Tuning a nanobody against the molybdopterin synthase sulfur carrier subunit

The surface this nanobody covers is a largely hydrophobic patch of β-strands, bordered by charged residues, a loop and the C-terminal tail. It belongs to the target, the molybdopterin synthase sulfur carrier subunit from Pseudomonadota. All structures and binding effects described here are computed predictions, not experimental results.

Target sequence: MITLLYFARLREALGTGQEQLAQPASVNTLGALRAHLAQRGGAWAKEMAEGRNLRAAVNQTVATADTPVSDGDEVAFFPPVTGG

Starting nanobody: EVQLVESGGGVVQPGGSLRLSCAASGFTFSDHTMSWVRQAPGKGPEWVSSIMSEGNYPLYADSVKGRFTISRDNSKNTLYLQMNSLRPEDTALYYCARDDLPDPDEPIDLSKYHSSQGTLVTVSS

Residues are numbered sequentially along each chain, without an antibody numbering scheme. Initially, binder M52 lies against target F7 and F78, with binder Y57 and L59 covering the adjoining surface. At the edges, binder E54 and D103 form salt bridges with target R11 and R55, respectively. Each trial modifies the best design so far, called the working design.

Trial 1. M52V is predicted to be deleterious. The binder's methionine reaches the rings of target F7 and F78, whereas the valine variant cannot be placed reliably on the target. A short, β-branched side chain may fall short of this aromatic surface. The starting sequence remains the working design.

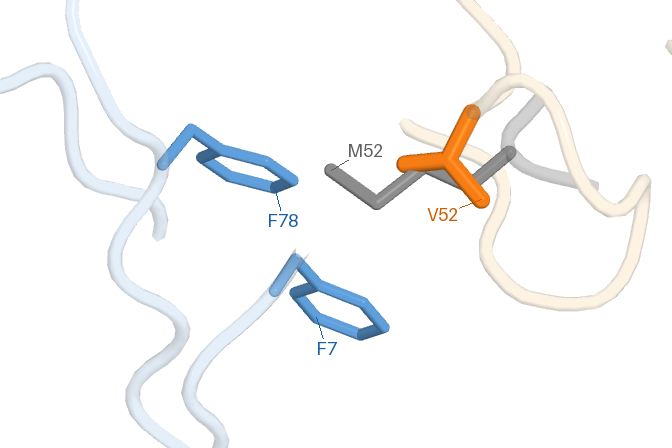
Binder mutation M52V beside target F7 and F78, with the old side chain in gray, the new one in orange and target residues in blue. Each close-up shows one of several predicted models, with close polar atoms joined by dashes; the text counts only contacts that most of the models share.

Trial 2. With M52W+K112Y, the modelled interaction gets weaker. Beforehand, binder M52 rests on target F7 and F78, and binder K112 only grazes target G84. Afterward, no dependable binding geometry emerges. Tryptophan may be too bulky here, but the effects of the two mutations cannot be separated, and both are dropped.

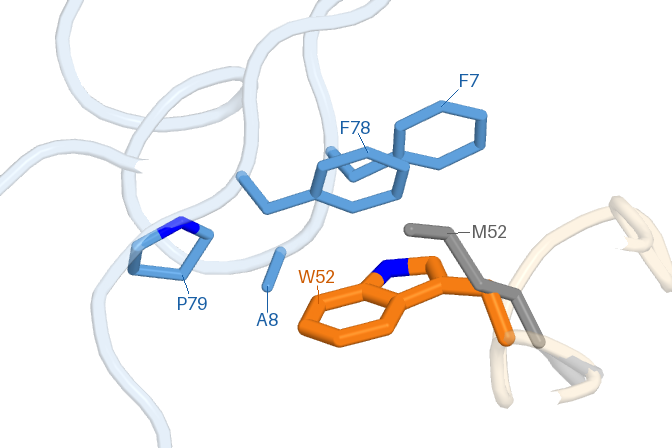
M52W with target F7, A8, F78 and P79.

Trial 3. M52L+D100V is computed to be favorable. Leucine, hydrophobic and close to methionine in size, keeps the contacts with target F7 and F78. Binder V100 brushes target V81, where the aspartate had no consistent partner. Binder T33 and D99 gain contact with target V81 and T82, respectively, although binder L101 loses a backbone hydrogen bond to target R55. Closer seating against the tail may explain the gain, but neither mutation can be credited alone. Both enter the working design.

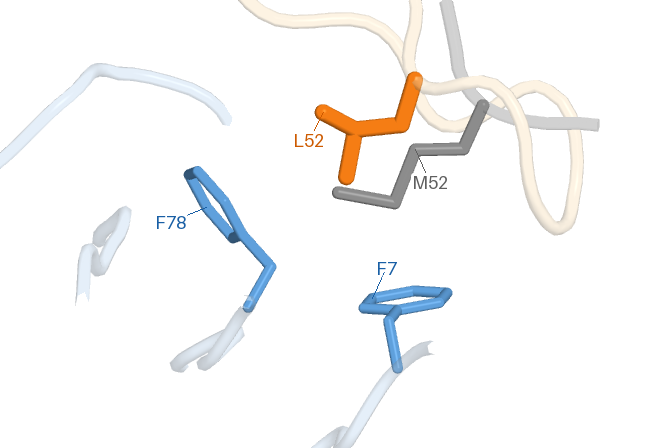
M52L beside target F7 and F78.

Trial 4. Y57F makes the modelled interaction weaker. The ring still lies against target L5, F7, Q60, E74 and A76, but without the hydroxyl it cannot hydrogen-bond to E74. Other contacts shift too, yet leaving that carboxylate without its partner is the simplest explanation. Tyrosine stays.

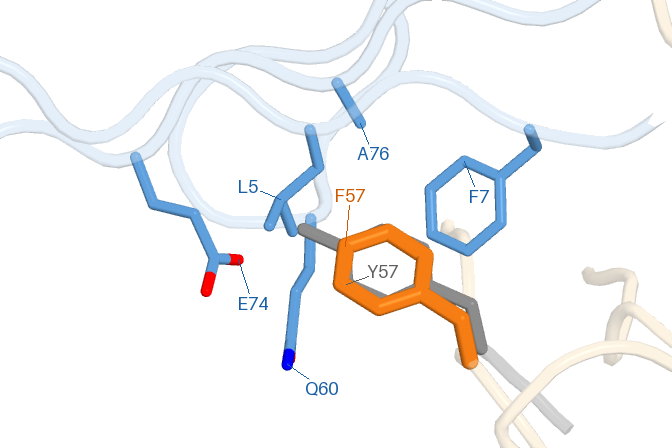
Y57F among target L5, F7, Q60, E74 and A76.

Trial 5. L101F is computed to be unfavorable. Either side chain touches target F78 and V81, so the ring finds no new partner. Elsewhere, binder P58 gains contact with target Q60, while binder Y60 loses a backbone hydrogen bond to target T61 and binder D99 leaves target T82. The extra bulk may displace the binder's loop, and the mutation is set aside.

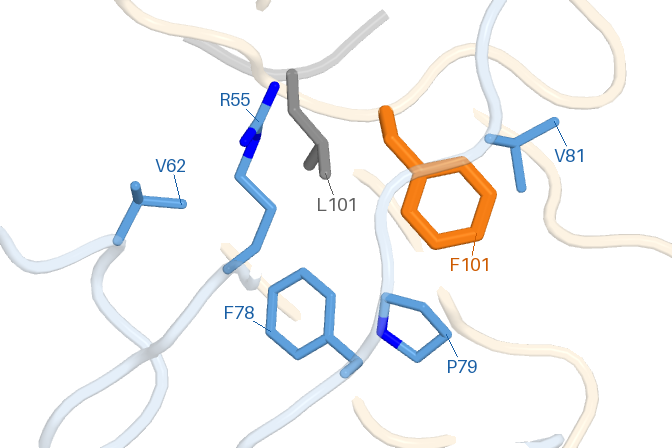
L101F near target R55, V62, F78, P79 and V81.

Trial 6. G55R is predicted to be beneficial. Glycine makes no lasting contact, but the binder's new arginine lies along target F7 and hydrogen-bonds to the backbone of target Y6 and G17. Among other shifts, binder E54 settles against target R11. Arginine offers a long aliphatic stem and a tip suited to backbone carbonyls, which apparently outweigh its closeness to the positive charge of target R11. G55R is carried forward.

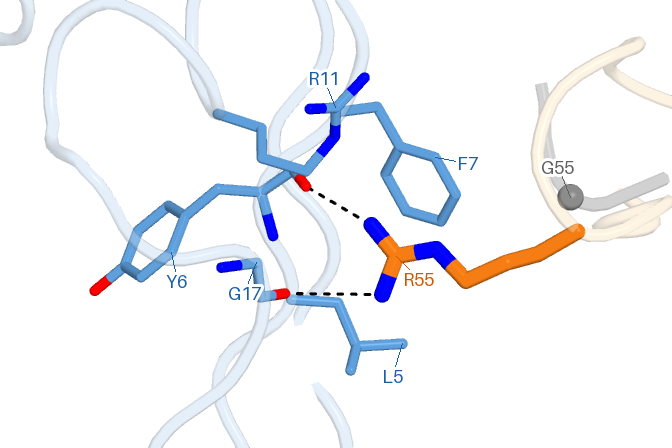
G55R with target Y6, F7, R11 and G17.

Trial 7. D103S is predicted to be neutral. The binder's aspartate forms a salt bridge with target R55, which serine hardly reaches. That bridge seems to add little overall, perhaps because water competes well for charges at the edge of an interface. The working design keeps D103.

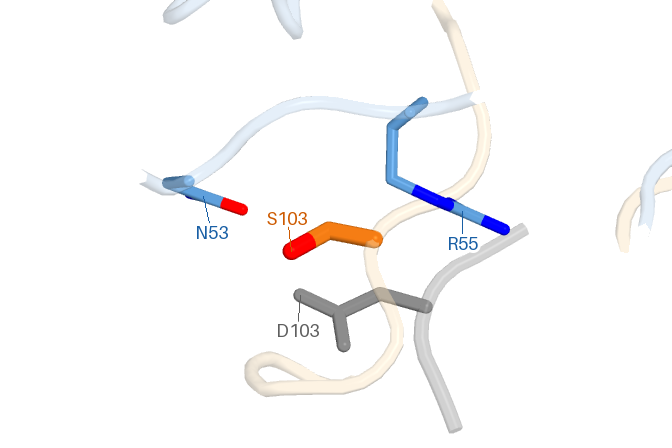
D103S near target N53 and R55.

Trial 8. The modelled interaction gets weaker with P58I. Proline sits against target Q60, while isoleucine only skims it, and a new contact between binder D62 and target T61 does not make up the difference. Proline's rigid backbone may also help position its binder neighbors Y57 and L59. It is retained.

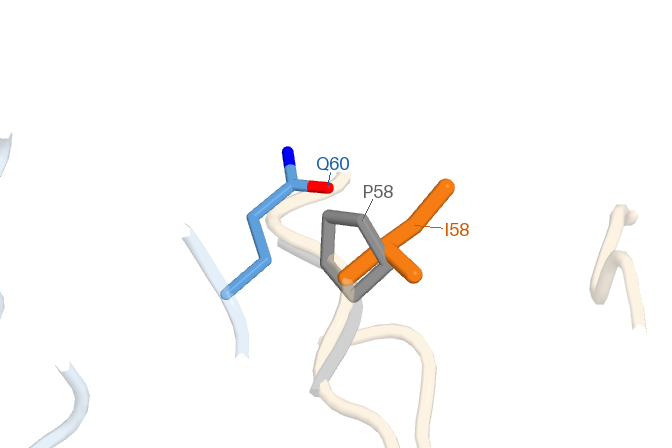
P58I beside target Q60.

Trial 9. Binder mutation R55I is predicted to be deleterious. Isoleucine preserves contact with target F7 and removes the like charge near target R11, but its side chain cannot hydrogen-bond to the backbone of target Y6 and G17. Binder E54 also loses its packing against R11. This suggests that arginine's polar tip matters beyond the cover its stem provides, and arginine stays.

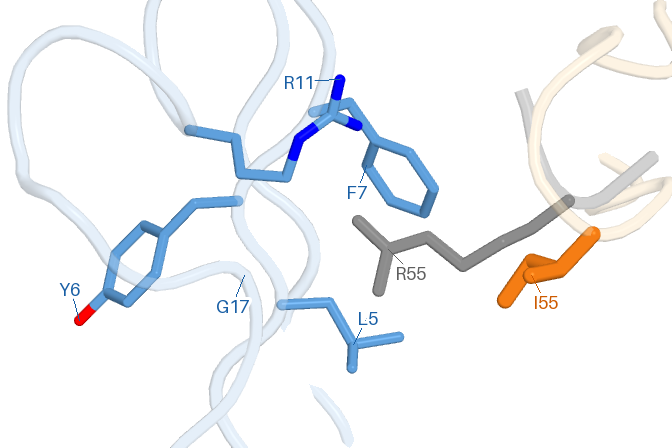
Binder R55I with target Y6, F7, R11 and G17.

Trial 10. D103E leaves the modelled interaction essentially unchanged. The longer glutamate keeps the salt bridge to target R55, though not aspartate's close packing against it. Together with the serine result, this points to a tolerant position. Aspartate remains in place.

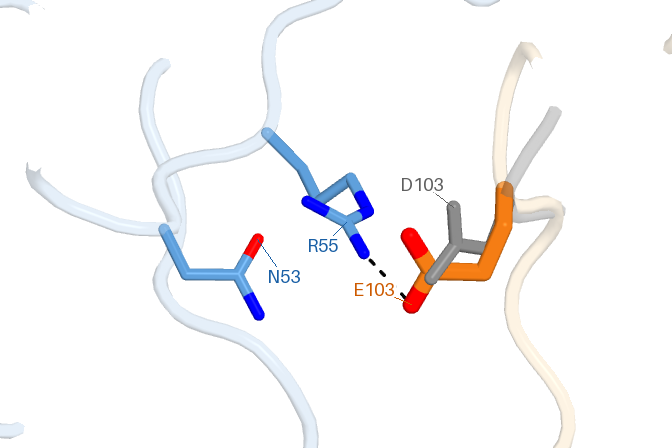
D103E near target N53 and R55.

Trial 11. With L101G, the modelled interaction gets stronger. Leucine lies against target F78 and V81, whereas glycine scarcely meets V81, and binder D99 loses its contact with V81 too. These losses do not explain the gain. Since phenylalanine fares worse than leucine and glycine better, relief of crowding or backbone strain is one possibility. L101G joins the working design.

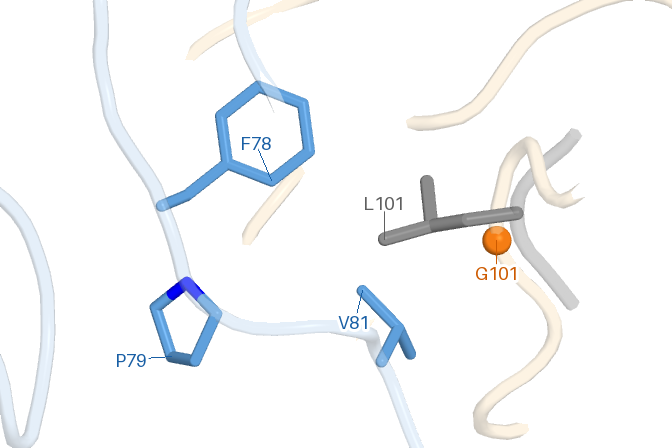
L101G beside target F78, P79 and V81.

Trial 12. D99L is computed to be unfavorable. In the working design, binder D99 touches G83 in the target's tail and shares a backbone-to-backbone hydrogen bond with it. Leucine keeps the contact but loses the bond. Because both residues have the same backbone groups, the side chain probably acts indirectly, by shaping the loop. D99 is kept.

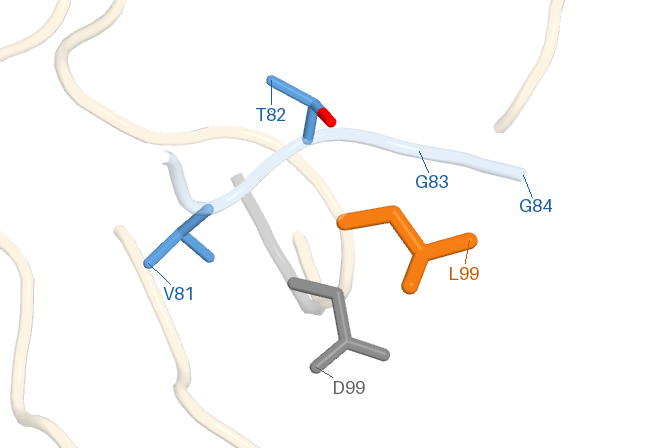
D99L along target V81, T82, G83 and G84.

Trial 13. L52V is predicted to be deleterious. Binder L52 now rests mainly on target F7, and the shorter valine makes only glancing contact with that ring. As in trial 1, hydrophobicity without enough reach appears insufficient. Leucine stays.

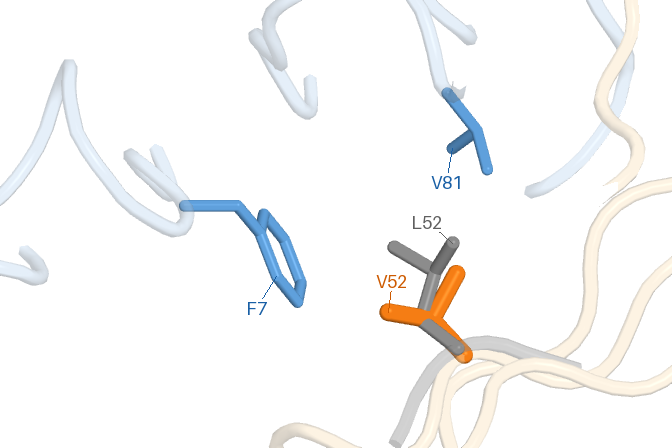
L52V with target F7 and V81.

Trial 14. L59N makes the modelled interaction much weaker. Leucine presses against target F78, while the asparagine variant has no trustworthy placement from which to read contacts. The side chains are similar in size, so the likely problem is a polar amide facing a nonpolar ring. The working design retains L59.

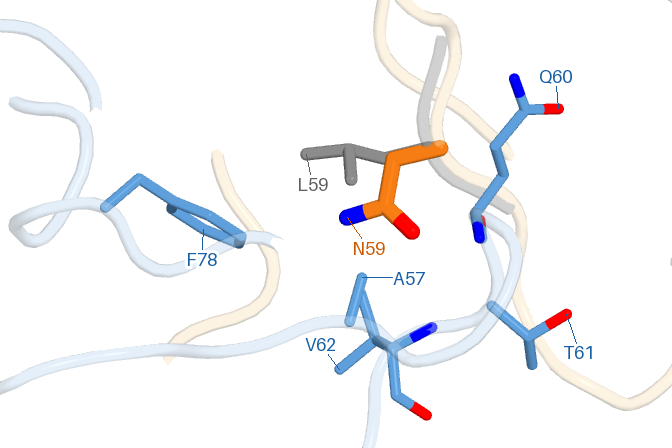
L59N, overlaid on the earlier design's pose, with target A57, Q60, T61, V62 and F78.

Trial 15. Y57L+P58L is computed to be strongly unfavorable. Binder L57 keeps target F7 and A76 and picks up F78, but gives up target L5, Q60 and E74, including the hydrogen bond to E74. Binder L58 makes only faint contact with target Q60, where proline sits closely, although binder K65 now reaches that residue. Trials 4 and 8 suggest that both positions could contribute, in unknown shares. Neither mutation is kept.

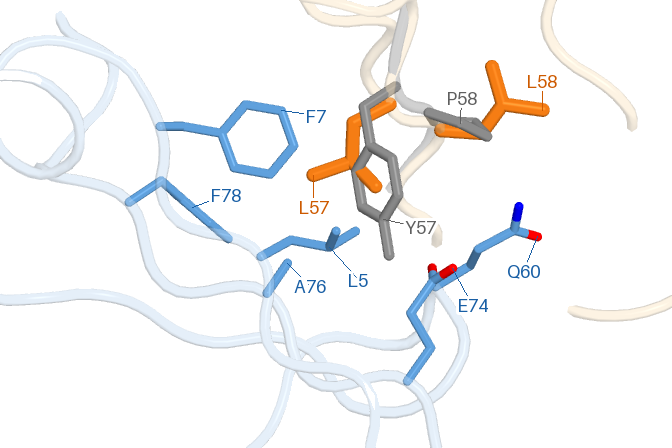
Y57L+P58L among target L5, F7, Q60, E74, A76 and F78.

Trial 16. P104D is predicted to be neutral. Proline and aspartate alike only brush target R55, and the added negative charge forms no salt bridge. The position is probably too peripheral to exploit that arginine, and the working design is unchanged.

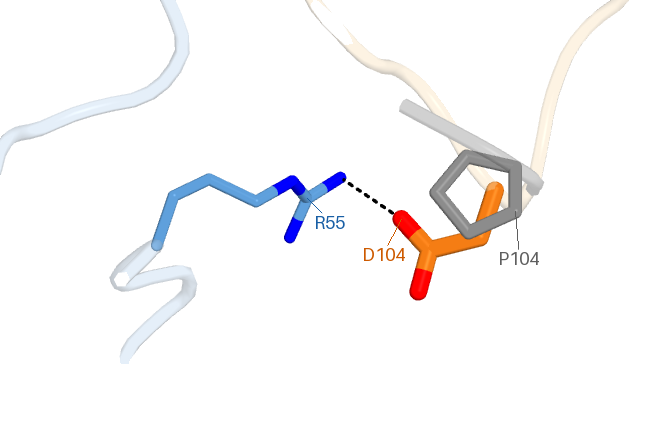
P104D near target R55.

The best design overall is the one reached in trial 11, carrying M52L+G55R+D100V+L101G. Its modelled interaction is much stronger than that of the starting nanobody, and its interface is predicted with confidence.

Final sequence: EVQLVESGGGVVQPGGSLRLSCAASGFTFSDHTMSWVRQAPGKGPEWVSSILSERNYPLYADSVKGRFTISRDNSKNTLYLQMNSLRPEDTALYYCARDVGPDPDEPIDLSKYHSSQGTLVTVSS

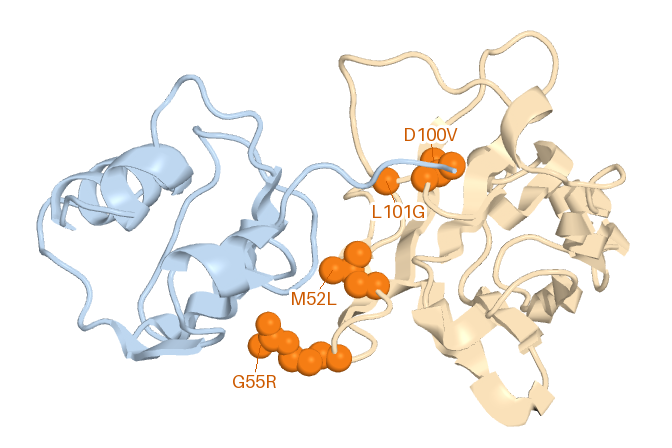
The whole final complex, with the target in pale blue, the binder in pale orange and side chains that differ from the start as orange spheres.

Against this target, the predictions favor hydrophobic cover over target F7 and F78, surrounded by well-placed hydrogen bonds. On the binder, that means leucine's reach at 52, a nonpolar leucine at 59, and tyrosine at 57, whose ring spans the strands while its hydroxyl meets target E74. Arginine is favored at binder position 55, where it reaches the backbone of target Y6 and G17. Loop shape appears to matter too, with proline preferred at 58, aspartate at 99 and glycine at 101. Binder W47, E54, Y60 and P102 also line the modelled interface, but their preferences are untested, and the contribution of V100 is not isolated.

The predictions disfavor valine at binder position 52, isoleucine at 55, loss of the hydroxyl at 57 and bulk at 101. The largest predicted penalties come from a polar amide at 59 and from replacing Y57 and P58 together with leucines. Changes of charge at binder positions 103 and 104 make little computed difference, so the fit on and around the target's aromatic patch takes priority.